A β-sheet face poses a particular chemical problem for a binder. Most of its backbone hydrogen bonds are already satisfied, so recognition depends largely on fitting the side chains that project from it. The site studied here, on a cytoplasmic protein from unclassified Chloroflexota (possibly a single domain of it), consisted mainly of nonpolar strand residues with a few polar and charged neighbors.

Target sequence: MSLGVCTIQLRLPENHSLKDKRKVLKSVIARVRNKYNVAIAELDDQDLWQLATLGVACLSNDAQQVDKVLSKVVDFIAESRLDAEILDYHIEIMPFP

Starting sequence of the 63-residue helical minibinder: DVIEVLLEIAEKILEEYEEGDKDSVKEKLKKNKKIIAVALSLLYQRSGPEYREIIEKVLKKIQ

In silico complex, binder last:
Amino acid sequence: MSLGVCTIQLRLPENHSLKDKRKVLKSVIARVRNKYNVAIAELDDQDLWQLATLGVACLSNDAQQVDKVLSKVVDFIAESRLDAEILDYHIEIMPFP
Amino acid sequence: DVIEVLLEIAEKILEEYEEGDKDSVKEKLKKNKKIIAVALSLLYQRSGPEYREIIEKVLKKIQ
């Protein structure tokens, strides 16, 4: 089994409040959960309304599948029309156990 | 389900640690500290207070 995680730094340029940030992130998270069998949540930084960090985790018996799924999640978010821009992301995968 | 996957990961880490090859598990956790920290943070954000104590126990074992 392999465990993979991805951290995704987002810019939310159209946000003017923490309420707007919450709405956009809730939509992104819901869409990802609906399409992919992954864990996803906002990890930190609730006072910065134009920036967010999402964490994503995936488990599979094939490390290439884990990488593929995490890469697809990144592409899905990047191609969405949710007023969110990816600034950076990092994927890490480990054997498990 | 997302929560089930995260719980399975945490349970398998704890099971492997307790079954006797503690040095191998500790070395693997140290080498992958960042990835494990992210995974446990996801579980922490998505779980109730009872699971948070379990997550903290796992984090202490990797230090």
């Amino acid at each position: 089994m392999s465990l993979g995680v991805c951290t995704i730094q987002l810019r939310l340029p159209e946000n003017h409040s923490l309420k707007d940030k919450r709405k956009v992130l809730k939509s992104v998270i819901a869409r990802v959960r609906n399409k992919y069998n992954v864990a996803i949540a906002e990890l930190d930084d609730q006072d910065l309304w134009q920036l967010a960090t999402l964490g994503v985790a995936c488990l599979s018996n094939d490390a290439q599948q884990v990488d593929k799924v995490l890469s697809k999640v990144v592409d899905f978010i990047a191609e969405s029309r949710l007023d969110a821009e990816i600034l950076d992301y990092h994927i890490e995968i480990m054997p498990f156990p | 389900d997302v929560i089930e996957v995260l719980l399975e990961i945490a349970e398998k880490i704890l099971e492997e640690y307790e079954e006797g090859d503690k040095d191998s598990v500790k070395e693997k956790l140290k080498k992958n500290k960042k990835i494990i920290a992210v995974a446990l943070s996801l579980l922490y954000q998505r779980s109730g207070p009872e699971y948070r104590e379990i997550i903290e126990k796992v984090l202490k074992k990797i230090q």

All structures and outcomes described here were predicted by computation, and none was measured in an experiment. Each mutant was compared with the parent sequence, meaning the best design up to that point.

## Mutant 1: positions 12 and 38

Changing K to R at position 12 and V to I at position 38 gave a poorer predicted binder, and neither mutation was kept. In the parent sequence, K12 on helix 1 had no consistent contact, while V38 on helix 2 rested on target V5 and T7. The mutant could not be placed reliably on the target. Isoleucine's extra carbon may have crowded the sheet, but its effect could not be separated from arginine's.

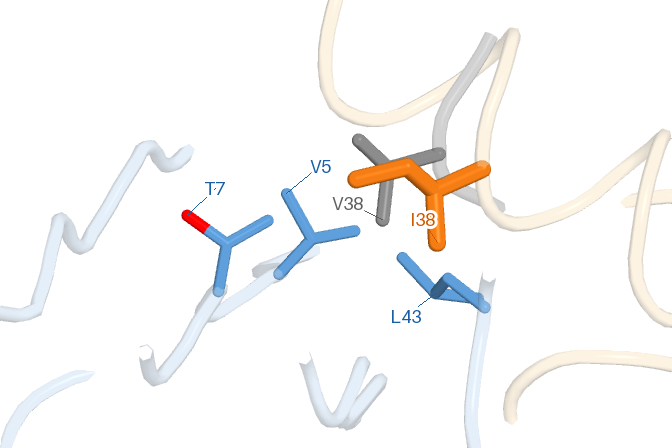
V to I at position 38, overlaid on the parent's pose, with the old side chain gray, the new one orange and target V5, T7 and L43 blue. Each close-up shows one of several predicted models, with close polar atoms joined by dashes; only those that persist from model to model count as bonds in the text.

## Mutant 2: positions 5 and 28

With V to E at position 5 and K to E at position 28, the modelled interaction got weaker, so the parent sequence stood. Binder V5 on helix 1 had lain against target L59, and binder K28 on helix 2 had no regular partner. The mutant's binding geometry was uncertain. A carboxylate beside leucine would lose water without gaining a partner, a plausible cost, although either mutation could have been responsible.

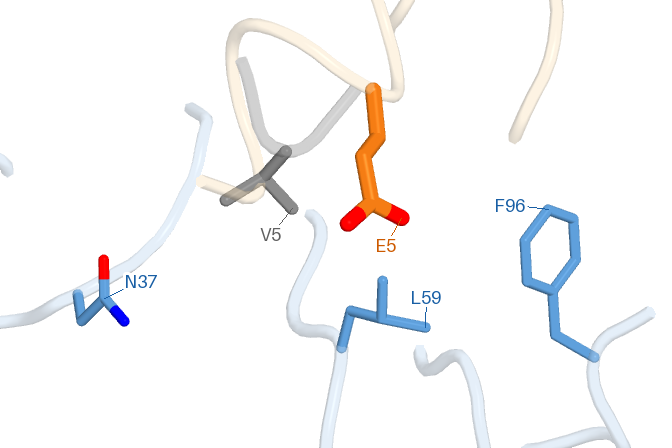
V to E at position 5, with target N37, L59 and F96.

## Mutant 3: positions 9 and 42

The combination of I to R at position 9 and L to F at position 42 was predicted to be harmful and was dropped. Binder I9 had touched target F96, while binder L42 covered target I40, A41, L43, G55, V56 and A57. No dependable complex emerged for the mutant. Arginine may have disrupted a nonpolar contact, or the phenyl ring may have been too large for its patch.

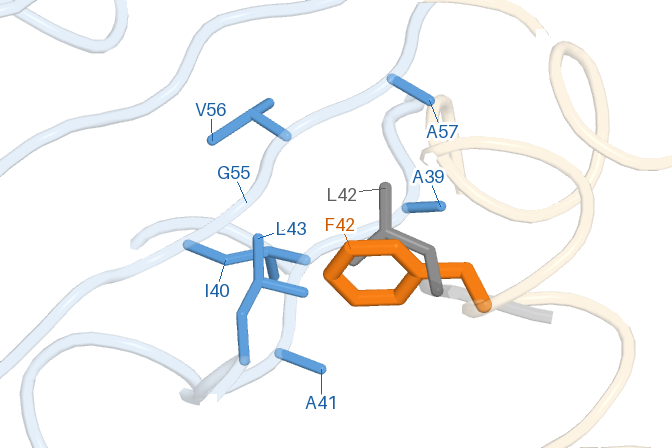
L to F at position 42, overlaid on the parent's pose, with target A39 to A41, L43 and G55 to A57.

## Mutant 4: positions 28 and 35

Changing K to M at position 28 and I to V at position 35 produced a better predicted binder, which became the parent sequence. Binder M28 grazed target M94, where lysine had made no lasting contact. Binder V35 retained isoleucine's contacts with target L3, V5, E92 and M94 but lost I93. Elsewhere, binder V2 reached target N37, and binder V38 left target T7. The smaller valine may have let the helix settle differently, or methionine may have extended the nonpolar surface; neither was tested alone.

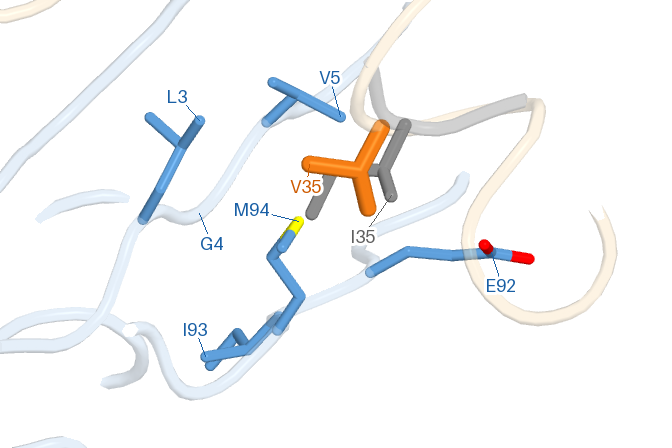
I to V at position 35, with target L3 to V5 and E92 to M94.

## Mutant 5: position 42

The mutation L to Q at position 42 made the modelled interaction much weaker, and leucine stayed. It had contacted target I40, A41 and G55 to A57, whereas the mutant found no convincing orientation. Glutamine is similar in size but ends in an amide, which probably could not replace its hydrogen bonds to water on this nonpolar patch.

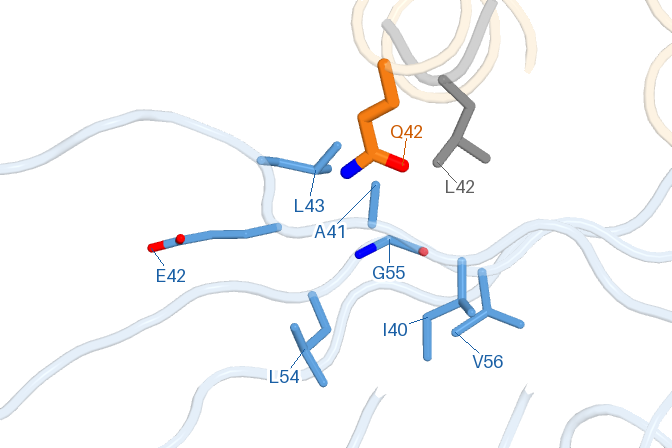
L to Q at position 42, overlaid on the parent's pose, with target I40 to L43 and L54 to V56.

## Mutant 6: position 35

A mutant with V to M at position 35 was expected to be a much weaker binder and was discarded. Valine had nestled among target L3, V5, E92 and M94; with methionine, the binder's placement became unreliable. Since both isoleucine and valine had been accommodated, the site seemed to prefer a compact, β-branched side chain to a long, flexible one.

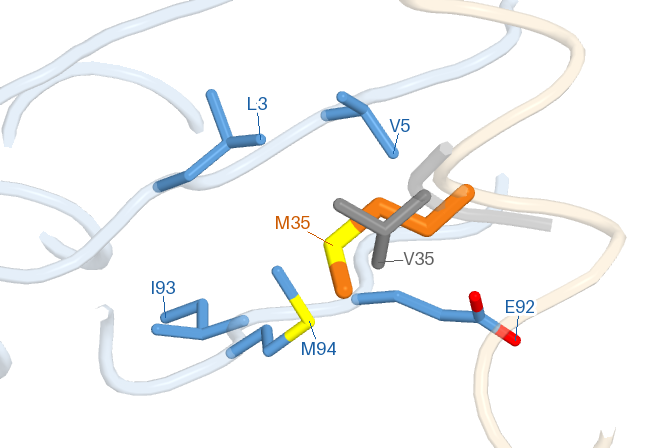
V to M at position 35, with target L3, V5 and E92 to M94.

## Mutant 7: positions 34 and 38

Together, K to R at position 34 and V to T at position 38 were predicted to be harmless, but offered no gain and were not kept. Binder K34 already touched target E92, and arginine added a salt bridge to it. Threonine, nearly valine's shape, preserved the contact with target V5. Shape may therefore have mattered more than strict hydrophobicity at binder position 38, although opposing effects could have cancelled.

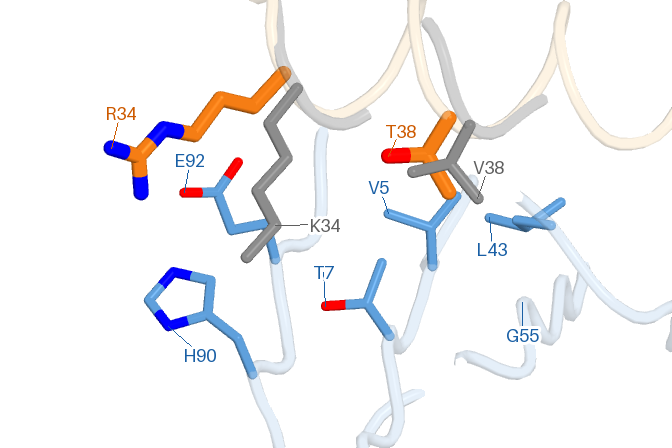
V to T at position 38 and K to R at position 34, with target V5, T7, L43, G55, H90 and E92.

## Mutant 8: position 32

Changing N to L at position 32 gave a far poorer predicted binder, so asparagine remained. This helix 2 residue had lain against target M94, and the mutant had no well-defined binding mode. Leucine would ordinarily suit a methionine neighbor, so the contact did not explain the loss.

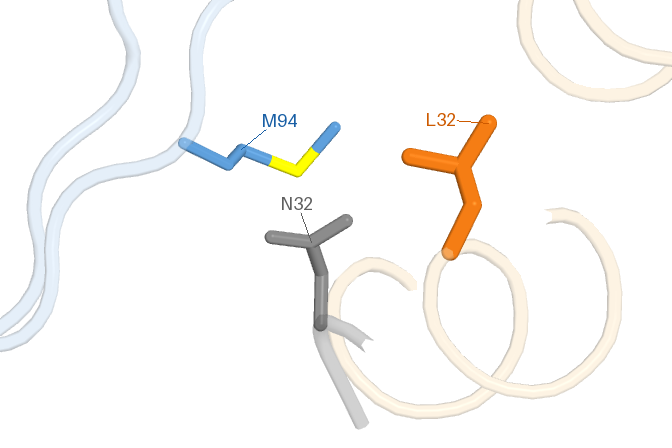
N to L at position 32, overlaid on the parent's pose, with target M94.

## Mutant 9: positions 34 and 41

With K to R at position 34 and S to K at position 41, the modelled interaction was essentially unchanged, and the parent sequence was retained. Arginine again formed a salt bridge with target E92. Binder S41 had only brushed target L43, and lysine brushed both L43 and D44. These charged groups probably remained in water, where nearby opposite charges earn little.

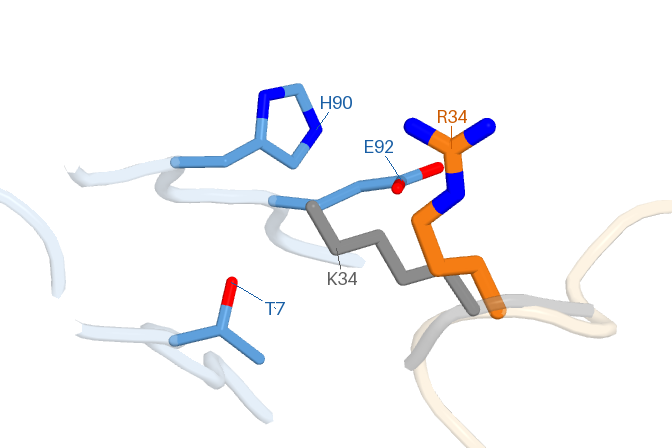
K to R at position 34, with target T7, H90 and E92.

## Mutant 10: positions 9 and 36

The mutations I to M at position 9 and I to L at position 36 were predicted to be helpful as a pair, and both were carried forward. Binder M9 kept the contact with target F96, while binder L36 lost isoleucine's glancing contact with target M94. Binder V5 also reached target F96, and binder V2 left target N37. Methionine fits well against aromatic rings, and leucine favors helices more than isoleucine does, so either could have contributed.

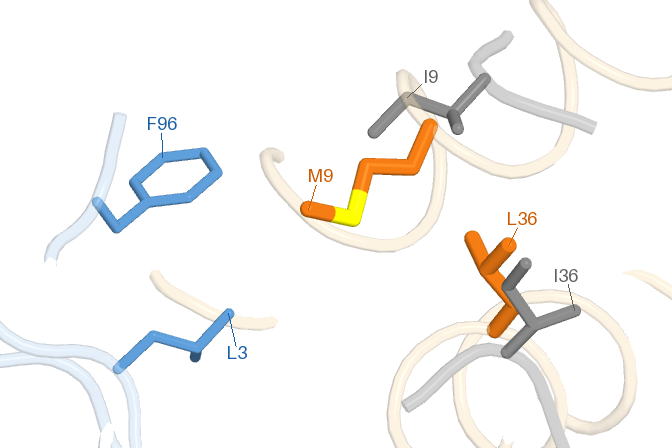
I to M at position 9 and I to L at position 36, with the parent overlaid on the mutant's pose beside target L3 and F96.

## Mutant 11: positions 3 and 32

After I to S at position 3 and N to I at position 32, the modelled interaction got much weaker, and both mutations were rejected. Binder I3 had rested on target A39, and binder N32 lightly touched target M94. The mutant could not be positioned with confidence. Serine may have removed useful nonpolar surface, but mutant 8 suggested that losing the asparagine could have been enough.

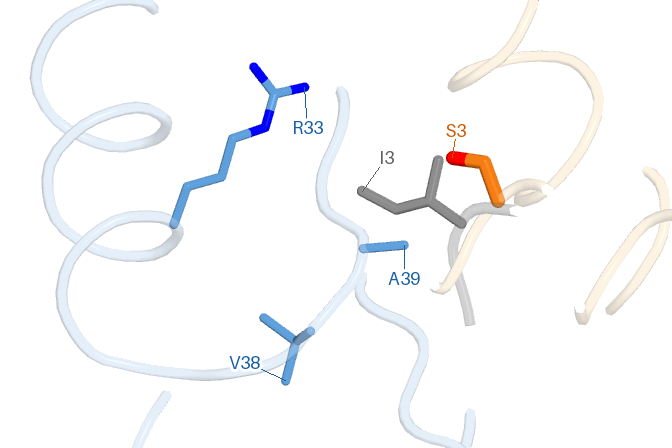
I to S at position 3, with target R33, V38 and A39.

## Mutant 12: position 37

Changing A to L at position 37 yielded a better predicted binder and a new parent sequence. Neither side chain made a persistent contact with the target, so the interface offered no direct explanation. An indirect effect on the packing or position of helix 2 was possible.

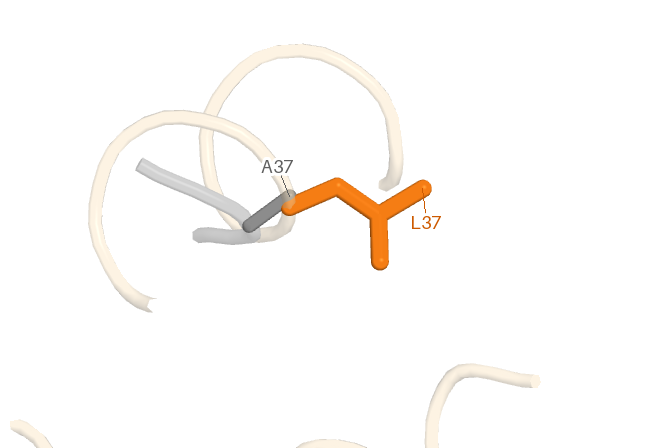
A to L at position 37, with the parent overlaid on the mutant's pose and no target residue near enough to draw.

## Mutant 13: position 42

The mutant with L to I at position 42 was expected to be a stronger binder, and it became the parent sequence. Isoleucine kept leucine's contacts with target G55, V56 and A57, gave up I40, A41 and L43, and gained A39. The two residues are isomers, so the gain probably came from shape. Branching nearer the backbone may have suited the shallow surface left by the target's glycine and alanines, without the polarity that glutamine had introduced.

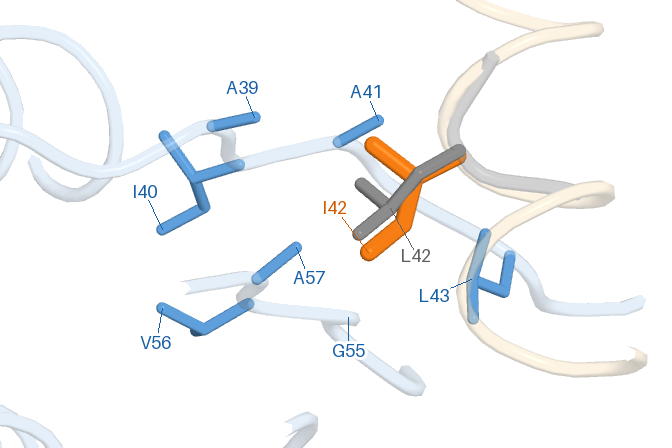
L to I at position 42, with target A39 to A41, L43 and G55 to A57.

## Mutant 14: position 34

On its own, K to R at position 34 was predicted to be neutral and was not adopted. Both side chains touched target E92, this time without a salt bridge, and binder V35 lost a contact it had regained with target I93. As in mutants 7 and 9, arginine showed no advantage over lysine.

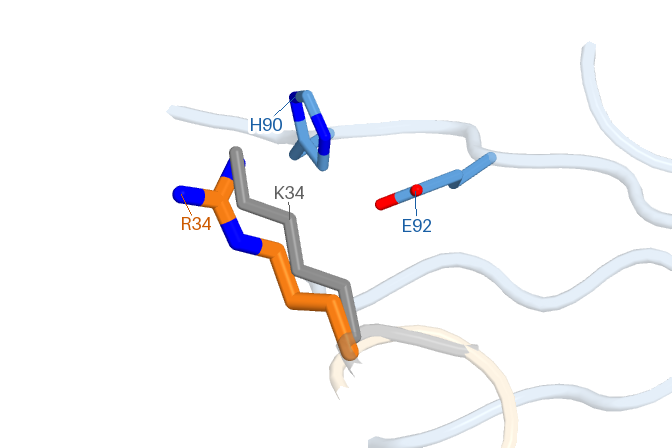
K to R at position 34, with target H90 and E92.

## Mutant 15: position 6

The mutation L to N at position 6 was predicted to be very harmful, and leucine was retained. From helix 1 it had pressed against target L3, whereas the mutant gave no trustworthy arrangement. The shorter, polar asparagine probably broke this hydrophobic contact, and its low helix propensity may have added to the cost.

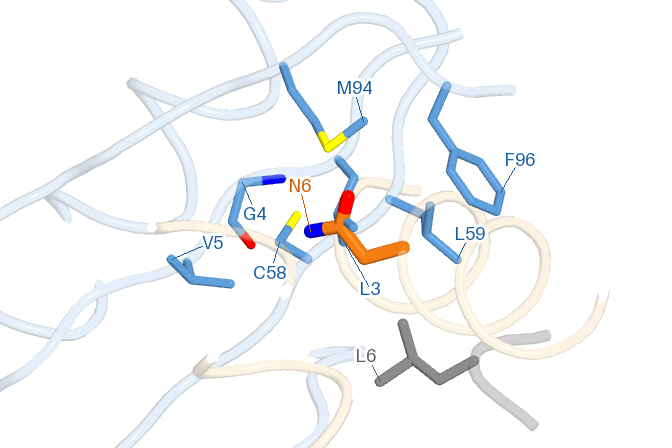
L to N at position 6, overlaid on the parent's pose, with target L3 to V5, C58, L59, M94 and F96.

## Mutant 16: position 32

With N to A at position 32, the design was expected to be a much weaker binder and was set aside. Alanine still touched target M94, as asparagine had, but binder V35 lost target I93, and binder L36 lost a contact it had by then made with target M94. Small and large nonpolar replacements had now both fared badly. The amide may have helped seat this part of the helix, although no hydrogen bond to the target was seen.

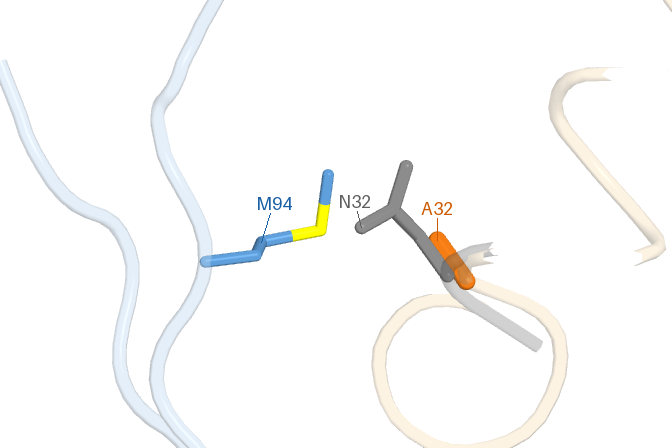
N to A at position 32, with target M94.

## Mutant 17: position 28

Changing M to Y at position 28 made the modelled interaction stronger, and the mutation was kept. Methionine no longer held a stable contact in the parent sequence. Tyrosine lay against target M94 and P97 and formed a hydrogen bond to the backbone of P97. Its rigid ring probably supplied nonpolar contact while holding the hydroxyl within reach of the target's chain end.

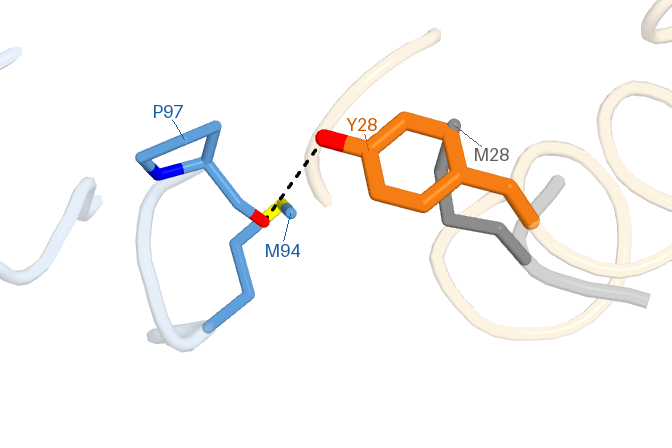
M to Y at position 28, with target M94 and P97.

## The resulting design

Mutant 17 was the best design overall, a far better predicted binder than the start, with a confidently modelled interface. It carried I to M at position 9, K to Y at 28, I to V at 35, I to L at 36, A to L at 37 and L to I at 42.

Final sequence: DVIEVLLEMAEKILEEYEEGDKDSVKEYLKKNKKVLLVALSILYQRSGPEYREIIEKVLKKIQ

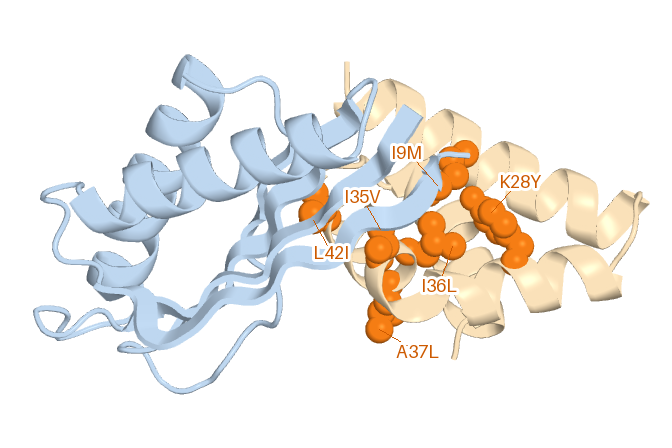
The whole final complex, with the target pale blue, the binder pale orange and side chains that differ from the start as orange spheres.

The predictions favored a closely fitted nonpolar face spanning both binder helices. On helix 2, they preferred compact, branched side chains: V35 over target L3, V5 and E92 to M94, binder V38 over target V5 and T7, and binder I42 over target A39 and G55 to A57. On helix 1, they favored L6 against target L3, accompanied by binder V2 and I3 near target A39 and binder V5 and M9 around target F96. Beside target M94, they called for asparagine at binder position 32 and tyrosine at 28. Leucine at binder position 37 helped without a clear contact, while either lysine or arginine served at 34.

The clearest changes to avoid in the binder were polar amides at positions 6 and 42, methionine at 35, and nonpolar replacements at 32. Charges at 5 and 9, serine at 3 and extra bulk at 38 and 42 were also suspect, although each had been modelled only alongside another mutation.